The surface this binder covers on its target, the gammaproteobacterial UPF0102 protein EDC28_101475, is largely helical, with exposed tryptophans set among polar and charged side chains. All structures here are model-generated, and the effects on binding are predictions from scoring those interfaces, not measurements.

The target sequence is: MLFRLFPSKTAKGRHFEQDAERWLIKQGLSAVARNVRYRGGELDLVMRDGPLWVFVEVKYRQQQGFGGAHHAISQAQQQRLWQSARRYLAQQGLNEWDCQCRFDVMIYQGNQAPLWIKGAFDA

The starting design, a 71-residue minibinder, is: SSPKERLLEEVKNLSDEELQRNAEAGQELLNGMSPEEFREFVERVKGLKISEQKAQIVLKLVRRRRARMAQ

Predicted starting complex, target first:
Amino acid sequence: MLFRLFPSKTAKGRHFEQDAERWLIKQGLSAVARNVRYRGGELDLVMRDGPLWVFVEVKYRQQQGFGGAHHAISQAQQQRLWQSARRYLAQQGLNEWDCQCRFDVMIYQGNQAPLWIKGAFDA
Amino acid sequence: SSPKERLLEEVKNLSDEELQRNAEAGQELLNGMSPEEFREFVERVKGLKISEQKAQIVLKLVRRRRARMAQ
């Protein structure tokens, strides 16, 4: 019997997620999970900074785009990230009302060090 | 009345759309709470029977307050 295989992510995407995780560990965060998938959404990295849950979206750009506005996460994406984070916390047996959460973005552009934007859509 | 009681009243009585429109004012009330008032507000909201949409609006305000305090 032949079951269908489809690529879940490119090797390049997985590379940047793994690199971002290592980079953030060097900044003092603890790794919890990668590529947590739900219907309609995905969490690239789940990290901890002490009591803080940090959900990180990892982006790669071949060349520099628009400045700060280009780093913005759309309202639709924000909603999907919130839904995914709520589901993740519930699966861990946690009450979301008692958790401290932040949503960050890591951006890779060419050969430069990654850009870490803390609280990317709470500003 | 206190910022806590004022915001609780809005959560109970406004429609989802009204609460969303008032989110900036709600944020100001939330940011003005003492740490004790803030903890009490969160416990009180957890006990309310509110729509999923209201819960999401309030959770966003709570998380913004917590992020501000963590700076």

Binder helices 3 and 4 gather V42, V45, K46, V58 and L59 around target W97. Binder K46, E52 and R63 form salt bridges with target D98, R86 and E96, respectively. Each mutant is made from, and compared with, the best binder so far, called the reference.

With A55->K + L59->I + R66->E, predicted binding is much weaker. In the reference, binder A55 grazes target W97, L59 lies against target E96 and W97, and R66 hydrogen-bonds to the target backbone at W97 and C99. Glutamate cannot donate such bonds, a plausible cost, but the mutant has no reliable placement to inspect.

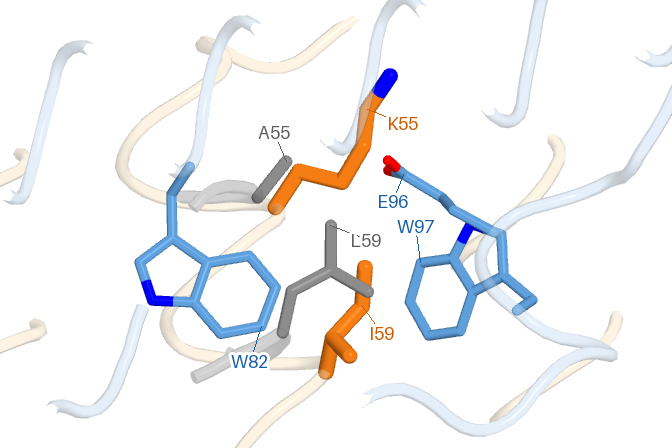
L59->I and A55->K beside target W82, E96 and W97, with old side chains gray, new ones orange and target residues blue. Here and below, any dashes link polar atoms that lie close in one sampled model; the text counts only contacts that most of the models share.

Q56->F greatly increases predicted affinity. The glutamine rests against target R86, whereas the phenylalanine meets target Q78, Q79 and W82. Binder A55 and L59 also gain contact with that tryptophan, and binder K60 hydrogen-bonds to target Q78, although binder R63 loses its salt bridge. An aromatic ring probably suits the broad, flat surface of target W82. This mutant becomes the reference.

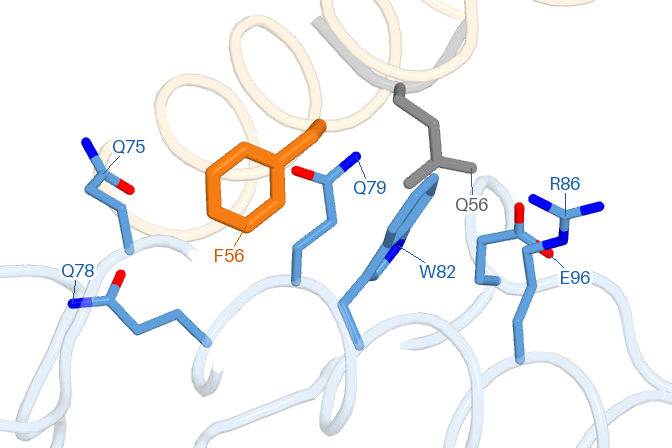
Q56->F with target Q75, Q78, Q79, W82, R86 and E96.

V42->R + E52->V + L59->F is predicted to bind far worse, and its position on the target is uncertain. It puts a charge where binder V42 touches target W97, removes the acid paired with target R86, and adds bulk beside target W82, E96 and W97. Any of these could contribute.

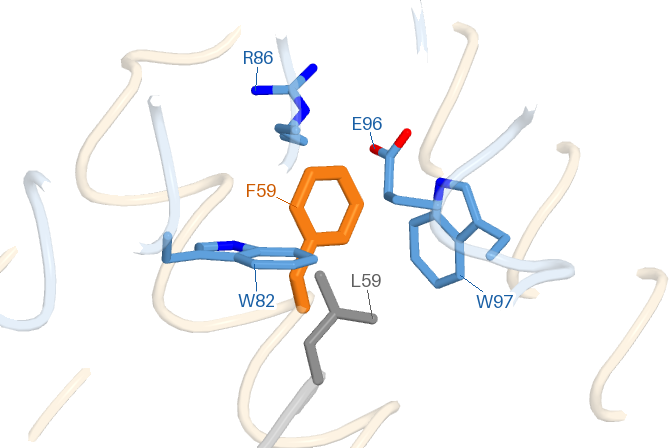
L59->F among target W82, R86, E96 and W97.

For K46->R + R66->E, predicted affinity is much lower. Binder R46 retains the lysine's contact with target W97 and its salt bridge to target D98. Binder E66, however, loses the bonds to the target backbone and finds no steady partner. That loss is the likelier cause, even though binder R63 picks up backbone bonds nearby, but neither mutation is tested alone.

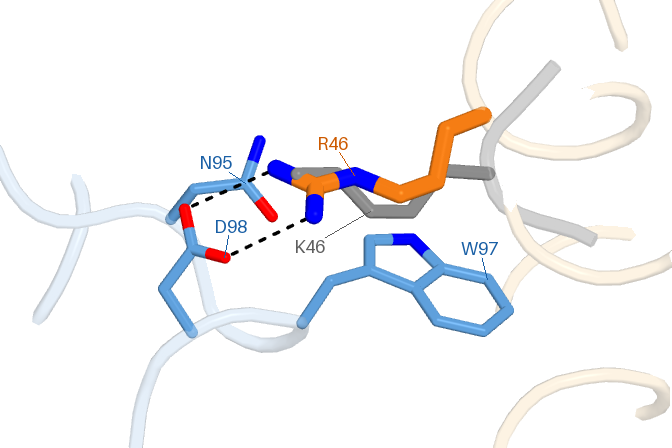
K46->R next to target N95, W97 and D98.

V45->M + E52->D gives stronger predicted binding, and both mutations are carried forward. The partners stay the same: target W97 for position 45, and target W82 and R86 for position 52. Methionine may fit the ring more closely, or the shorter acid may hold its salt bridge better, but the contacts do not explain the gain.

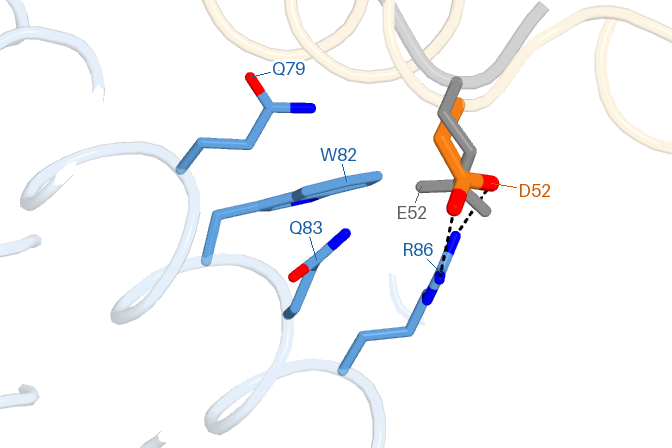
E52->D facing target Q79, W82, Q83 and R86.

Q53->E + A55->K + L59->Q is predicted to bind better and becomes the reference. Binder E53 turns a marginal contact with target Q79 into a hydrogen bond. Binder K55 reaches both target W82 and W97, where alanine leans on the first, although its charge sits near target R86. Binder Q59 keeps leucine's neighbours and adds hydrogen bonds to target W82 and E96. Together these gains apparently outweigh losses such as the bond from binder K60 to target Q78. Notice that A55->K also appears in the first mutant: a combined result is no verdict on each member.

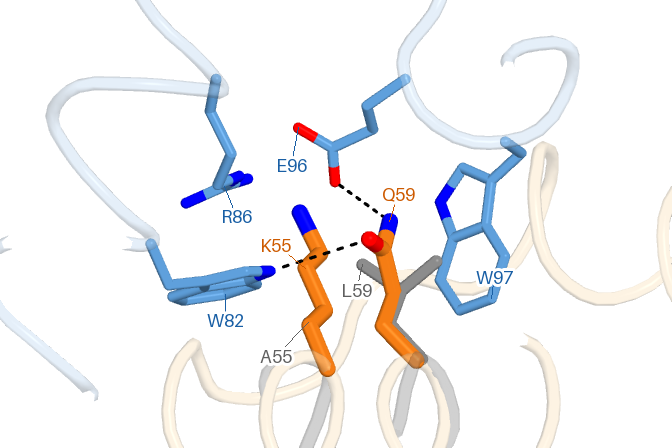
L59->Q and A55->K with target W82, R86, E96 and W97.

After M45->V + F56->Q + Q59->I, predicted affinity decreases sharply. Binder V45 still touches target W97, but Q56 leaves the phenylalanine's site for target R86, and I59 has no side-chain group to bond with target W82 or E96. A new salt bridge from binder K55 to target E96 seems too little compensation.

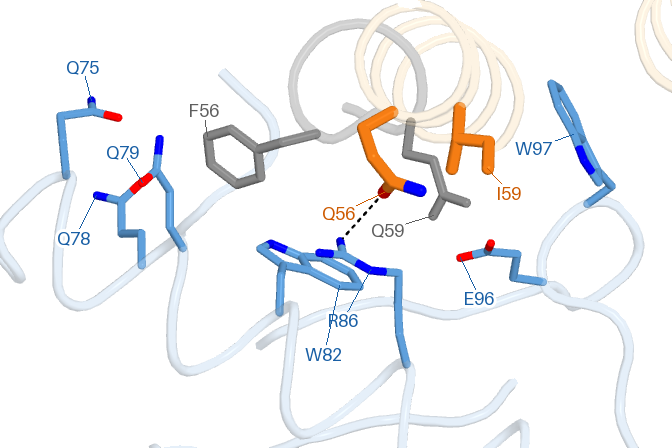
Q59->I and F56->Q with target Q75, Q78, Q79, W82, R86, E96 and W97.

Q20->E leaves predicted affinity about the same and is not kept. On binder helix 2, the glutamine has no lasting target contact and the glutamate only brushes target Q75, so the added charge probably has little to act on.

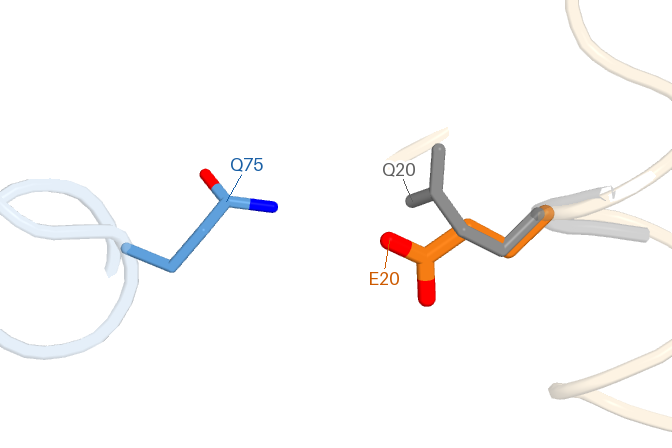
Q20->E near target Q75.

With Q20->E + L30->I, predicted binding is essentially unchanged, and the reference stands. Binder E20 again skims target Q75, while position 30, also on helix 2, engages the target as neither leucine nor isoleucine.

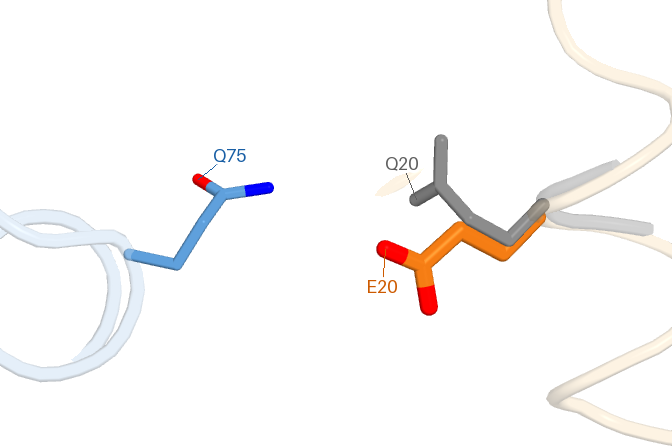
Q20->E in the double mutant, with target Q75.

K46->R + D52->H + F56->Q makes predicted binding much weaker. No dependable complex emerges, so only the old contacts offer clues. Binder K46 lies along target N95 and W97 and pairs with D98, binder D52 bonds to target Q83 and R86, and binder F56 covers target W82. Arginine preserves the first charge, but the acid and the phenyl ring are both gone, which may loosen neighbouring anchors at once.

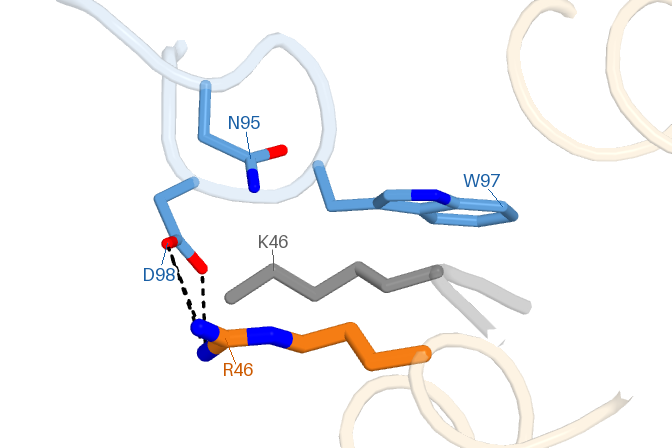
K46->R alongside target N95, W97 and D98.

For F56->Y + V62->Y + R63->Y, predicted affinity is far lower, with no well-defined binding mode. In the reference, binder V62 just reaches target W97, and binder R63 lies against target C101 and F103 while pairing with D122. The tyrosines remove that charge pair and add bulk along helix 4, possibly more than the interface can hold.

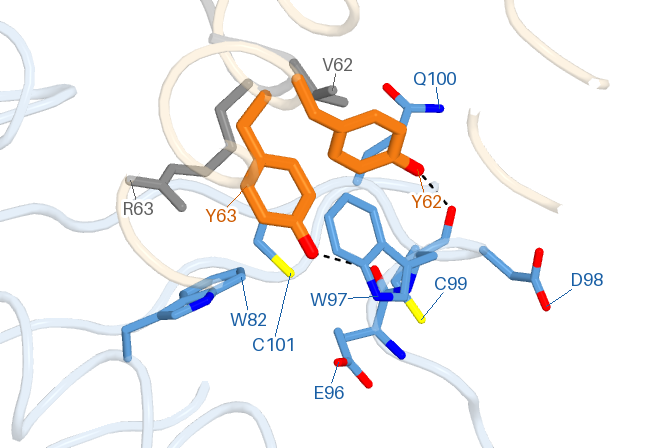
R63->Y and V62->Y with target W82, E96, W97, D98, C99, Q100 and C101.

F56->Q alone is predicted to bind much worse. Glutamine still touches target W82 but gives up Q78 and Q79. Binder E53 also loses its bond to target Q79, and binder R63 and R64 lose packing against target D122. This reversal isolates the value of phenylalanine and suggests that the ring helps seat the whole of helix 4.

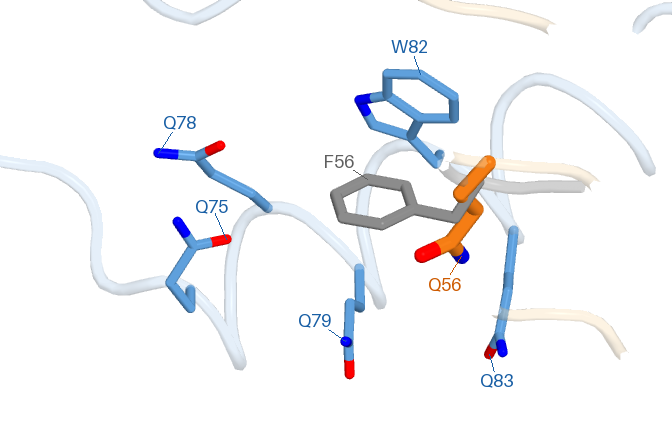
F56->Q beside target Q75, Q78, Q79, W82 and Q83.

K46->L decreases predicted affinity steeply, and the binder can no longer be placed with confidence. Lysine offers a hydrocarbon stem to target N95 and W97 and a positive tip to target D98. Leucine offers only hydrocarbon, so charge, reach or both appear to matter here.

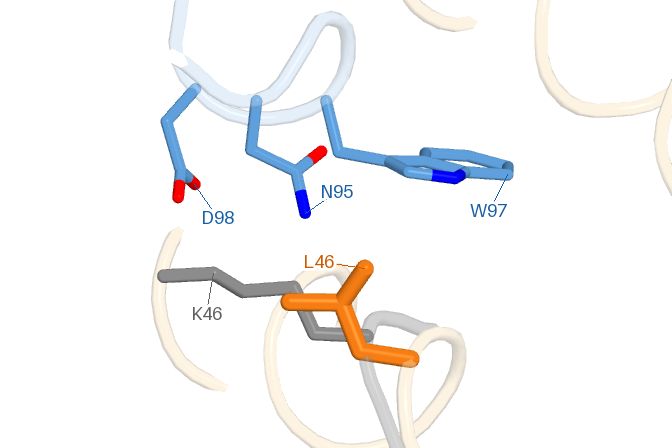
K46->L with target N95, W97 and D98.

With K55->L + F56->A, predicted binding is far weaker. The two reference side chains together span target Q78, Q79, W82 and W97. The mutant's arrangement is unresolved, but alanine is presumably too small to replace the ring. The effect of leucine cannot be separated from that loss.

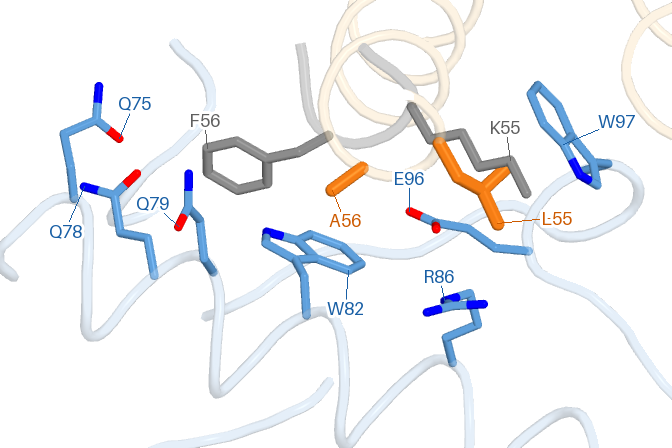
K55->L and F56->A with target Q75, Q78, Q79, W82, R86, E96 and W97.

R21->A is predicted to bind about as well as the reference and is not adopted. Neither side chain holds a target contact, consistent with the other helix 2 mutants.

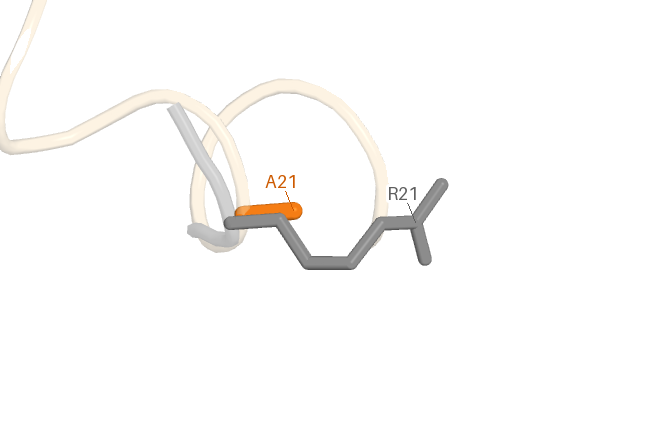
R21->A, with no target residue close enough to draw.

K55->D + V58->Y gives much lower predicted affinity and no trustworthy binding geometry. Both original residues press against target W97. Aspartate lacks lysine's long stem and brings negative charge near target E96, while tyrosine may overfill the valine's space. Either could disturb the cluster around the tryptophan.

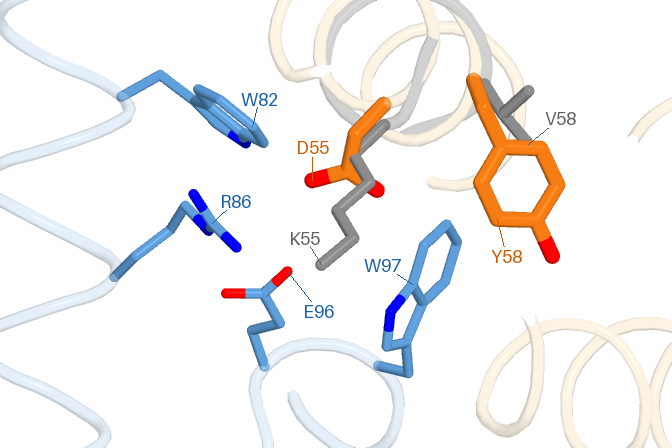
K55->D and V58->Y, overlaid on the reference pose, with target W82, R86, E96 and W97.

Q59->F is predicted to bind far worse. The ring keeps contact with target W82, E96 and W97 and even extends to target C101 and F103, but glutamine's hydrogen bonds vanish. Binder E53 and K60 also lose their bonds to target Q79 and the F121 backbone, respectively. Touching more of the target evidently need not help when polar partners are sacrificed.

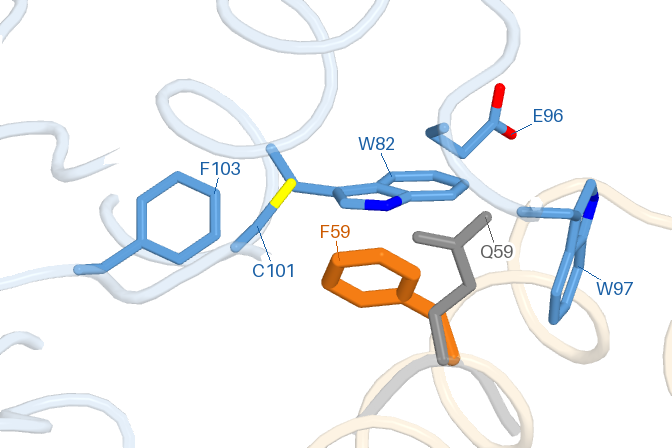
Q59->F among target W82, E96, W97, C101 and F103.

After D52->Q + F56->Y, predicted affinity decreases greatly. Binder Q52 retains only a hydrogen bond to target R86, in place of aspartate's salt bridge and its bond to target Q83. Binder Y56 touches target Q79 and W82 but no longer Q78, and binder K55 comes off both tryptophans. The lost charge, the added hydroxyl or both may be responsible.

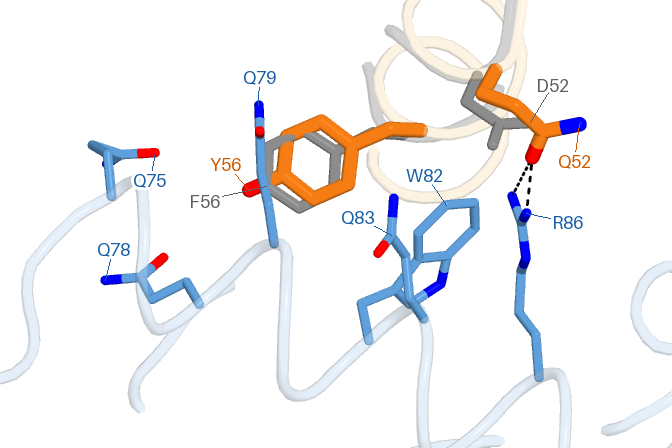
F56->Y and D52->Q with target Q75, Q78, Q79, W82, Q83 and R86.

The best design overall carries V45->M + E52->D + Q53->E + A55->K + Q56->F + L59->Q. Its interface is modelled with confidence, and its predicted binding is much stronger than that of the starting design.

Its sequence is: SSPKERLLEEVKNLSDEELQRNAEAGQELLNGMSPEEFREFVERMKGLKISDEKKFIVQKLVRRRRARMAQ

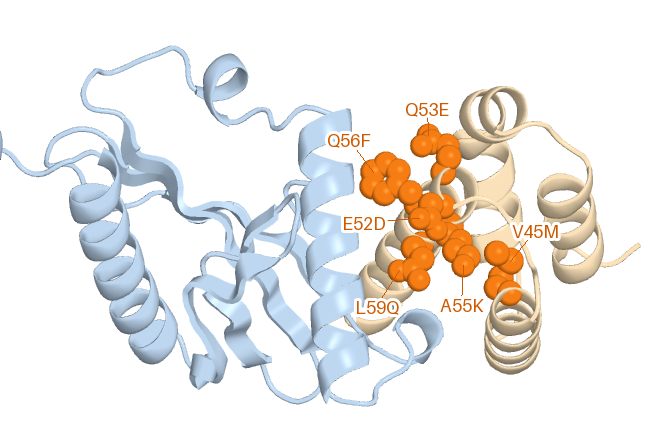
The whole final complex, with the target pale blue, the binder pale orange and side chains that differ from the start as orange spheres.

The predictions favor a binder that covers both target tryptophans, W82 and W97, while satisfying the polar groups around them. Single mutations give the firmest evidence: phenylalanine at binder position 56 against target Q78, Q79 and W82, a hydrogen-bonding glutamine rather than a phenyl ring at 59, and lysine at 46 reaching target D98.

Other preferences rest on contacts and combined mutations. Binder V42, M45, V58 and K55 provide aliphatic surface around target W97. Acids at binder positions 52 and 53 serve target R86, Q83 and Q79, while arginines at 63 and 66 engage target D122 and the backbone of W97 and C99.

The predictions argue against giving up the ring at 56 or swapping the polar side chains at 46 and 59 for hydrophobic ones. More tentatively, they disfavor neutralizing 52, reversing the charge at 66 and crowding helix 4 with tyrosines. The helix 2 mutations tried offer little predicted gain or loss.